Mutating a nanobody against a Pantoea GrlR family protein

The target is a GrlR family regulatory protein from Pantoea: MKDGLYVANFQSNNKGLGSGTVLVRNDAINGGDYAYYYQGRVLGAELRLRVKQYNRNALSIFGPLNDFHLILSINEHESNGYFLEGYVEEHPSFHLQVIAKKVSEIIV

The starting nanobody, numbered sequentially rather than by an antibody scheme, is: QVQLVESGGGVVQPGRSLRLSCAASGSTSDIVRMGWYRQAPGKQRELVASILVKKGKTNYADSVKGRFTISRDNSKNTMYLQMNSLKPEDTAVYYCYALHVEEVGEFRYYFNDYWGQGTQVTVSS

All structures and binding effects here are predicted from computer models, not measured.

The first design carries K54Y/F107Y and is predicted to bind more tightly than the starting nanobody. In CDR2, K54 only grazes the target's E76, whereas Y54 lies against E76, H77 and E78. In CDR3, Y107 keeps the phenylalanine's contacts with target V7, K101 and V103 and its backbone hydrogen bond to N9. Binder K55 also gains a salt bridge to target E76. The broader contact at 54 is a plausible cause, though neither mutation is tested alone. This design becomes the current lead.

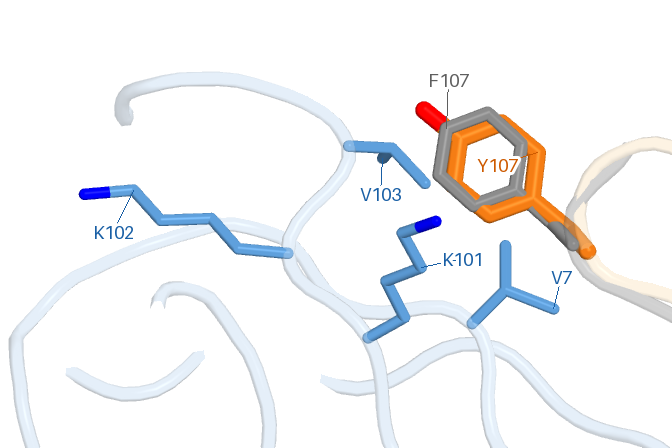
F107Y is shown near V7, K101, K102 and V103, with the old side chain gray, the new one orange and target residues blue. The close-ups each come from a single predicted structure, whose polar contacts are dashed; a bond that most other predictions lack is treated as absent in the text.

Relative to the current lead, L52I/Y97S makes the predicted interaction far weaker. In the lead, L52 in CDR2 rests on target N75 and F83, while Y97 in CDR3 just reaches target Q97. The variant cannot be placed reliably on the target, so there are no new contacts to explain the loss. Both mutations are dropped.

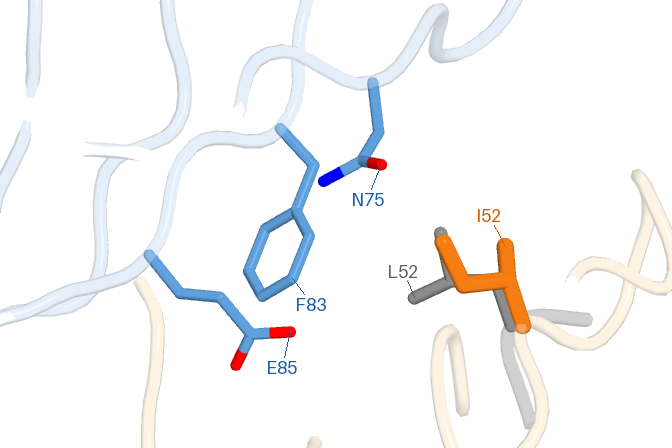
L52I, laid onto the lead's pose, is shown beside target N75, F83 and E85.

The E106P variant is predicted to perform on par with the current lead. Neither side chain at this CDR3 position touches the target consistently, which probably explains why losing a charge and stiffening the backbone matter so little. The lead keeps E106.

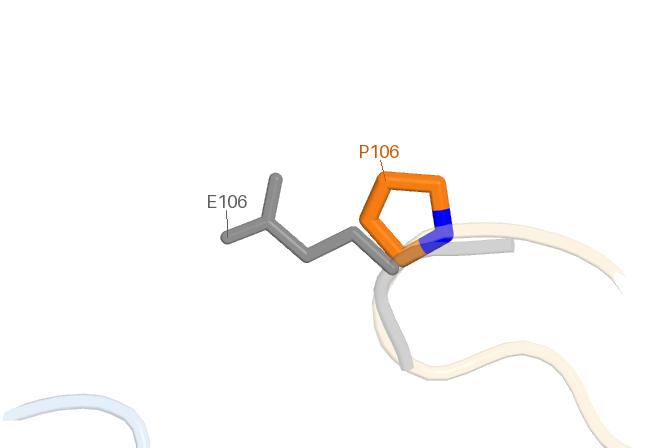
E106P is shown with no target residue close enough to draw.

For Y109H, the prediction is weakened binding. In CDR3, tyrosine spans target N9, I99 and K101. Histidine adds hydrogen bonds to N9 but no longer reaches K101, and binder Y107 loses target V7. The new polar contacts apparently do not repay the lost coverage, and Y109 stays.

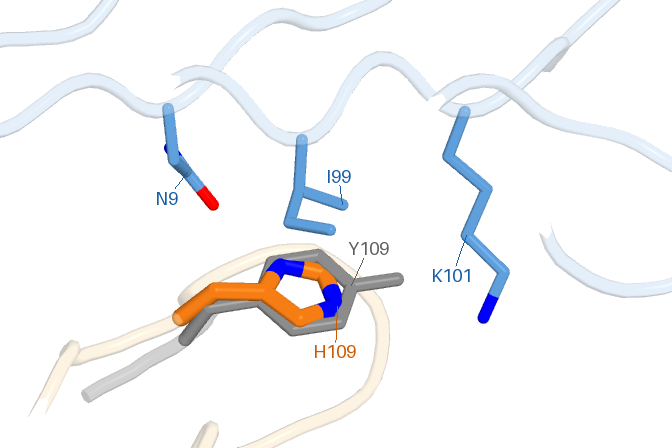
Y109H is shown with target N9, I99 and K101.

Next comes R33K, which yields a tighter predicted binder than the current lead. Both side chains at this CDR1 position form a salt bridge with target E85, a natural partner for a positive charge. Lysine actually loses arginine's additional packing against E85, so the contacts do not explain the gain. K33 joins the lead.

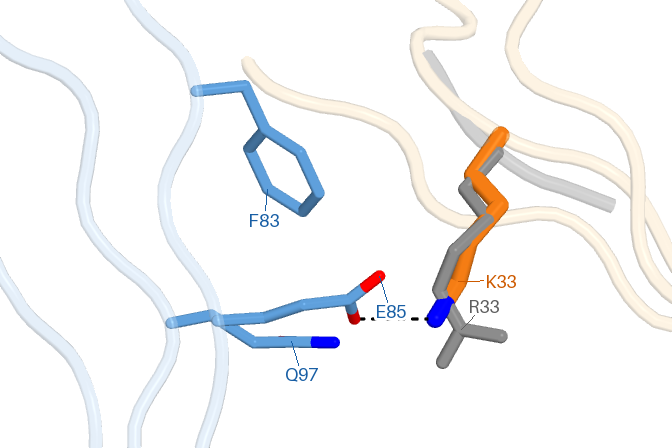
R33K is shown with target F83, E85 and Q97.

L52F leaves the modelled interaction about as strong as before. Phenylalanine covers target N75 and F83 just as leucine does, and binder K57 gains a hydrogen bond to the backbone of target I74. The site seems to accept a larger hydrophobic group without rewarding it, and L52 is retained.

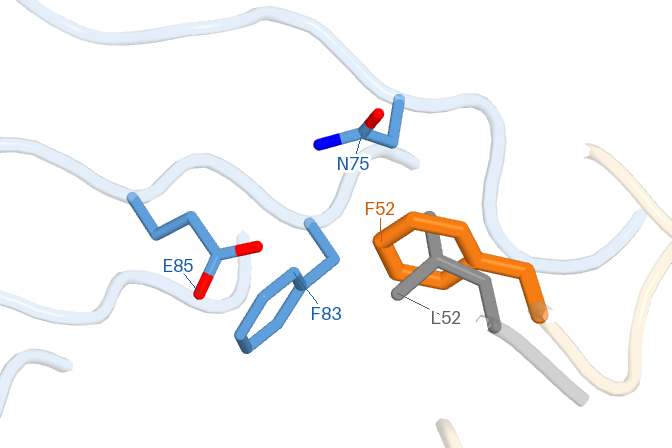
L52F is shown with target N75, F83 and E85.

The F111L variant is expected to perform worse than the current lead. This CDR3 phenylalanine reaches across target N9, F10, Q11, Q97 and I99. Leucine touches only Q11 and I99, although it adds a backbone hydrogen bond to Q11, and binder L99 loses target Q97. The smaller side chain probably leaves this patch underfilled, so the lead is unchanged.

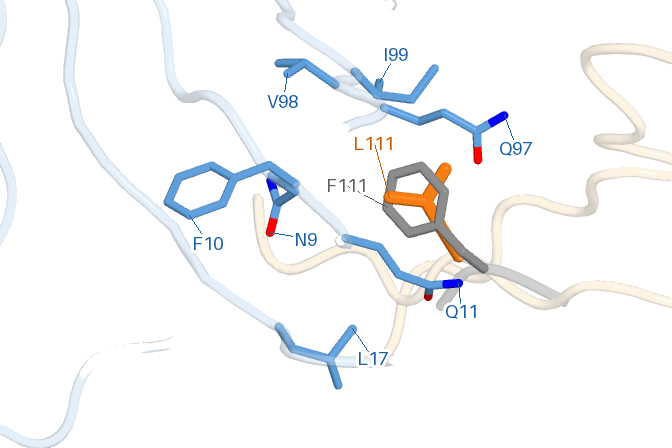
F111L is shown with target N9, F10, Q11, Q97 and I99.

With Y54L/R108L/Y109M, predicted binding falls sharply. Y54 in the lead covers target E76 through E78 and hydrogen-bonds to the E78 backbone, but leucine retains only H77. Binder D30 and E103 also end up near target E78, where like charges repel. M109 preserves the tyrosine's packing but not its backbone bond to target N9, and position 108 goes from slight contact to none. The damage may center on 54, but none of the mutations is isolated and none is kept.

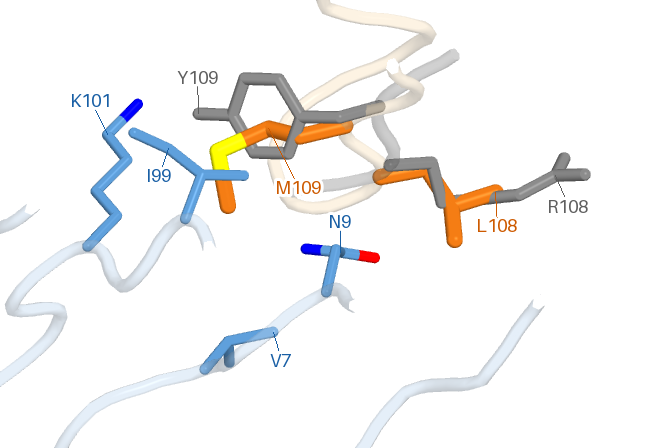
Y109M and R108L are shown with target V7, N9, I99 and K101.

The next design, L99F/V101A/F111L, is a tighter predicted binder than the current lead. Binder F99 keeps leucine's contacts with target F83 and Q97 and extends to I99, which the smaller A101 still touches. L111 settles against target N9, F10 and Q11. In CDR1, V32 gains target I99, and K33 gains F83 and a hydrogen bond to Q97. Since F111L alone was unfavorable, context matters: the ring at 99 may take over space that the ring at 111 vacates. All three mutations enter the lead.

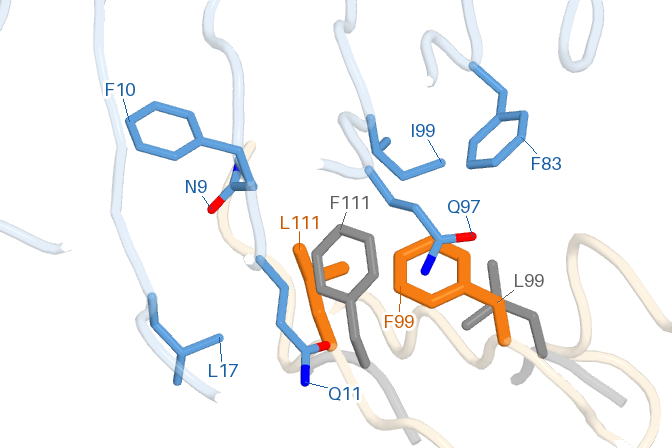
F111L and L99F are shown with target N9, F10, Q11, F83, Q97 and I99.

L52Y/Y97Q/F99W makes the computed interaction much weaker. Y52 adds hydrogen bonds to target N75 and E85, but glutamine at binder position 97 loses the bond that tyrosine now makes to target Q97. W99, despite its size, misses target I99, and binder K33 loses F83 and Q97. Disruption around target Q97 may outweigh the new bonds, and the design is set aside.

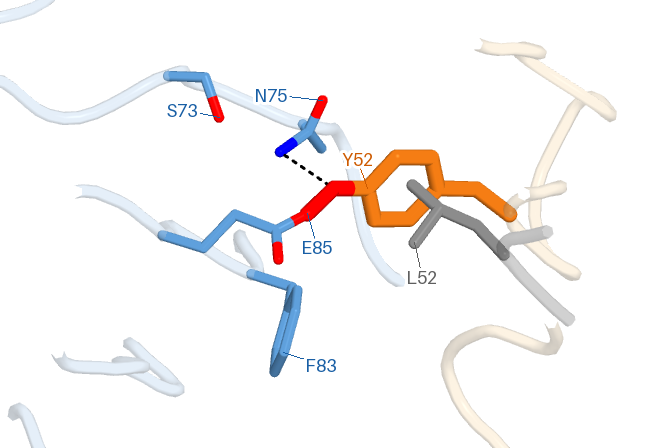
L52Y is shown with target S73, N75, F83 and E85.

Against the target, F99L/H100D/L111F is predicted to do worse than the current lead. Restoring F111 gives broad contact with target Q11, F83 and Q97 through I99, but L99 loses target I99, and the recent gains of binder V32 and K33 disappear. Position 100 makes no lasting contact either way. This supports keeping the ring at 99 rather than 111, as the lead does, although D100 may contribute indirectly.

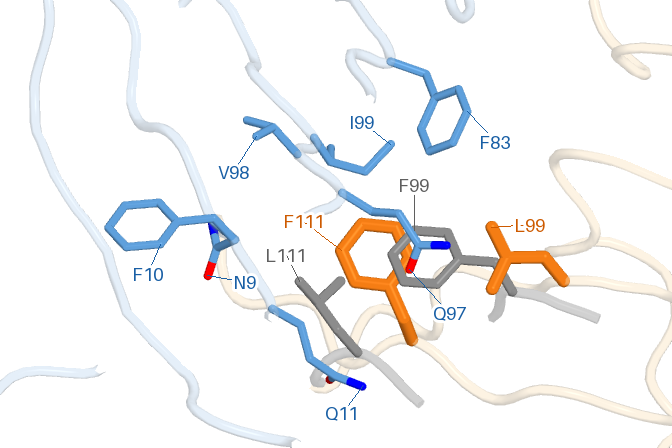
L111F and F99L are shown with target Q11, F83, Q97 and I99.

For T28I/K55G, predicted binding is essentially unchanged. Position 28 in CDR1 stays clear of the target. Glycine removes the salt bridge from binder K55 to target E76, and Y54 loses its hydrogen bond to the E78 backbone, so both interactions look dispensable. Neither mutation is adopted.

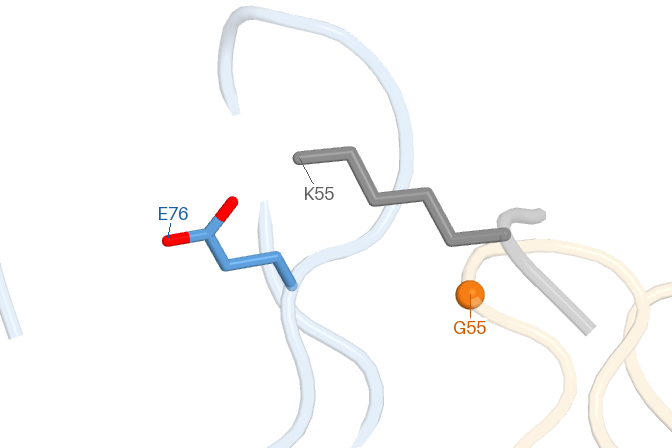
K55G is shown with target E76.

K33Y/L111H gives a far looser predicted binder than the current lead. Tyrosine cannot reproduce the charge pairing of K33 with target E85, and histidine puts a polar ring where L111 meets target N9, F10 and Q11. Either could be costly, but the model finds no dependable binding arrangement to inspect. Both are discarded.

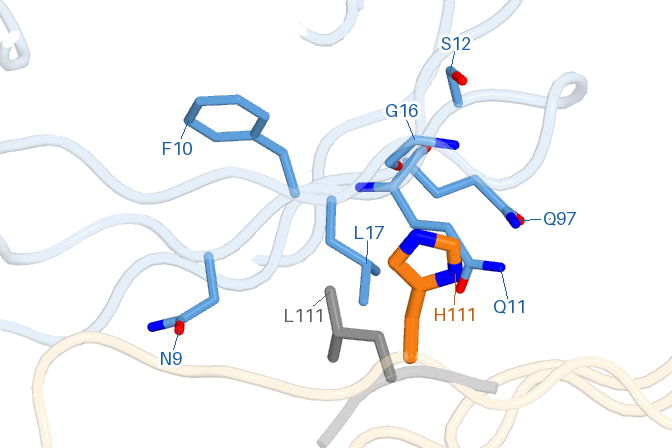
L111H, laid onto the lead's pose, is shown with target N9, F10, Q11 and L17.

Relative to the current lead, K55R/E103V/L111S greatly weakens the predicted interaction. R55 preserves the salt bridge to target E76, while valine gives up the one between binder E103 and target K101. S111 hydrogen-bonds to target Q11 but loses leucine's packing, and binder K33 and Y97 both lose their bonds to target Q97. A small polar residue may fill position 111 poorly, though it is not tested alone. The lead stands.

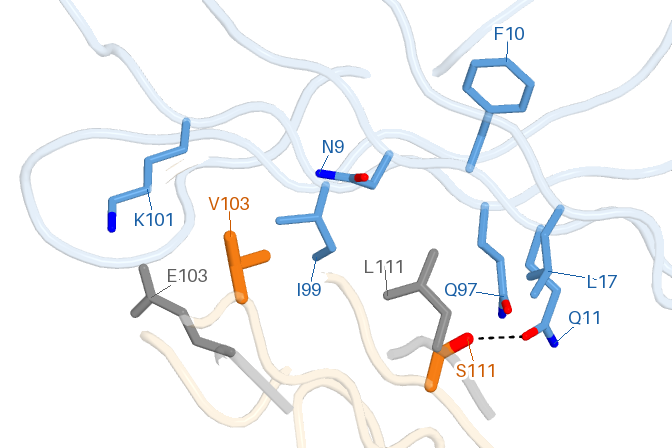
L111S and E103V are shown with target N9, F10, Q11 and K101.

The Y97L/A101V variant is predicted to perform far worse than the current lead, and it has no trustworthy pose. Leucine cannot make the tyrosine's side-chain hydrogen bond to target Q97. Valine sat against target I99 in earlier leads but might now crowd binder F99. These explanations remain guesses, and neither mutation is kept.

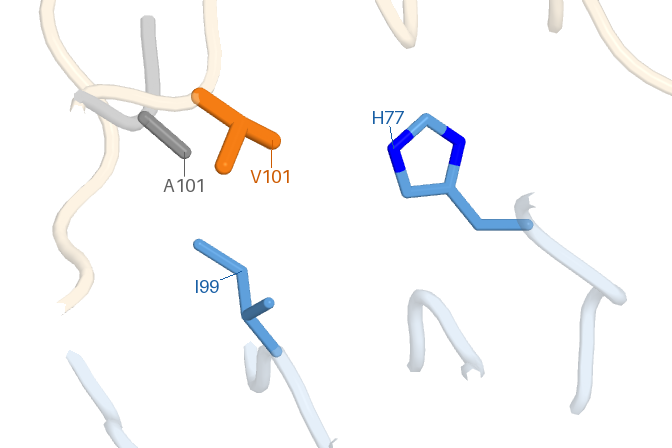
A101V is shown with target H77 and I99.

With Y54I/R108P, the model predicts weakened binding. I54 touches target H77 and E78 but loses E76 and the backbone hydrogen bond. Proline, like arginine, only brushes target N9, while neighboring binder Y107 loses its backbone bond to that residue. Either the missing ring or an altered CDR3 backbone could be responsible, and the lead is retained.

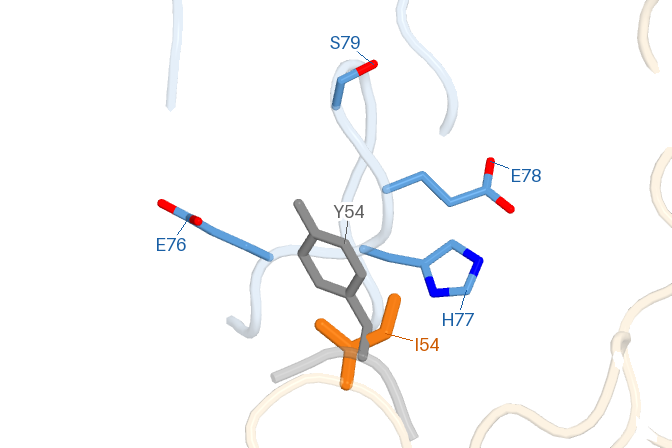
Y54I is shown with target E76, H77, E78 and S79.

Y54F/K55L/E103L produces a binder predicted to be about as tight as the current lead. F54 stays against target H77 and E78 without the hydrogen bond, and L55 trades its salt bridge for packing against N75 and E76. L103 loses the salt bridge to target K101, and Y107 again loses its bond to N9. These polar contacts therefore seem nonessential here, which points toward the ring as the useful part of Y54. The lead does not change.

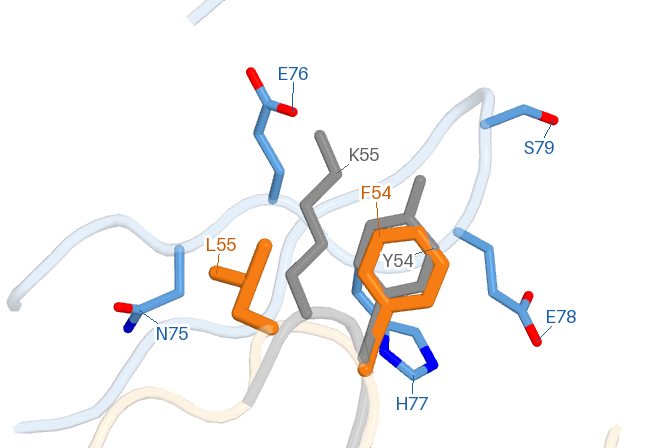
Y54F and K55L are shown with target N75, E76, H77 and E78.

A101M/D113S makes the modelled interaction far weaker. Methionine keeps target I99 and reaches H77, but serine loses the salt bridge from D113 in CDR3 to target K15, and binder K33 loses its bond to Q97. Crowding at 101, the missing charge or both may be the cause. Neither mutation is carried forward.

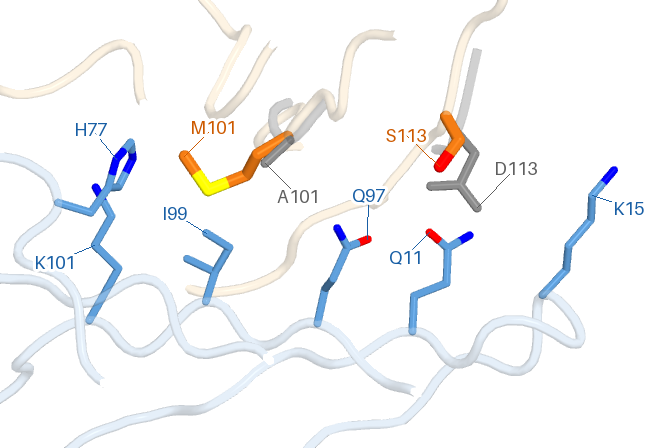
A101M and D113S are shown with target Q11, K15, H77 and I99.

The Y54M/F99L/Y107P variant is expected to perform far worse than the current lead. M54 loses target E76 and the bond to E78, L99 loses target I99, and P107 loses K101 and the backbone bond to N9. Binder K33 and Y97 also let go of target Q97. Removing three aromatic rings thins contact across the site, though their separate shares are unknown, and the design is dropped.

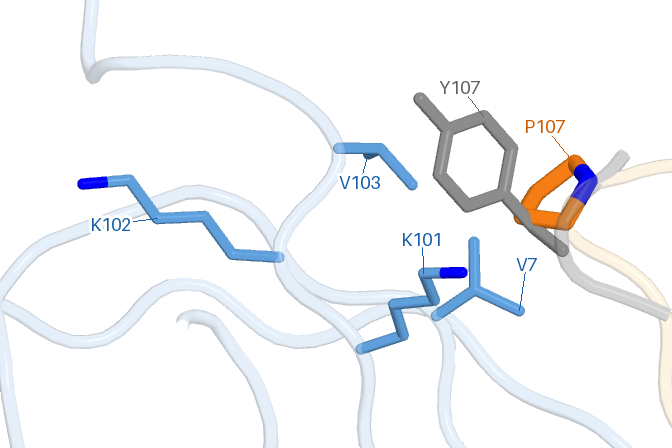
Y107P is shown with target V7, K101, K102 and V103.

The best design overall carries R33K/K54Y/L99F/V101A/F107Y/F111L. It has a confidently modelled interface and is predicted to bind far better than the starting nanobody. Its sequence is: QVQLVESGGGVVQPGRSLRLSCAASGSTSDIVKMGWYRQAPGKQRELVASILVYKGKTNYADSVKGRFTISRDNSKNTMYLQMNSLKPEDTAVYYCYAFHAEEVGEYRYYLNDYWGQGTQVTVSS

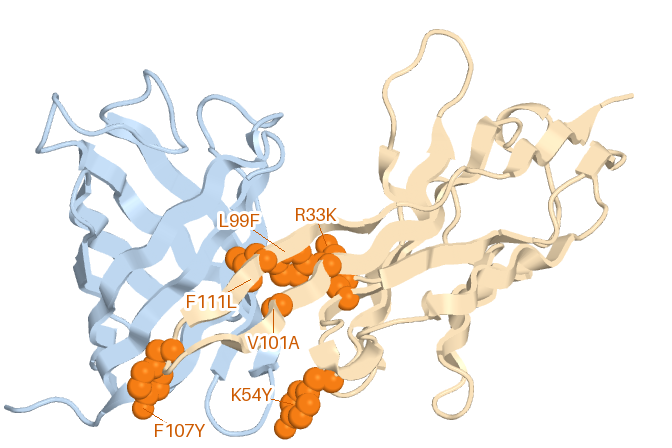
The final complex is shown with the target pale blue, the binder pale orange and the side chains that differ from the start as orange spheres.

The predictions favor a binder that covers this target's strands with aromatic and hydrophobic side chains. At the center, they favor F99 over target F83, Q97 and I99, together with a small A101 and with L111 against target N9 through Q11. On the flanks, they favor tyrosine or phenylalanine at 54 against target H77 and E78, leucine or phenylalanine at 52 against N75 and F83, and Y107 and Y109 across V7, N9, I99, K101 and V103.

Among polar residues, lysine is preferred to arginine at 33, opposite target E85. Binder Y97, bonded to target Q97, and D113, paired with target K15, also look worth keeping, although neither was changed alone. The salt bridges from binder 55 and 103 appear optional. The predictions argue against nonaromatic residues at 54, polar residues at 111, extra bulk at 101 beside F99, and trading broad packing for a hydrogen bond. Most of this evidence comes from combined mutations, so each preference is best applied with its neighbors in mind.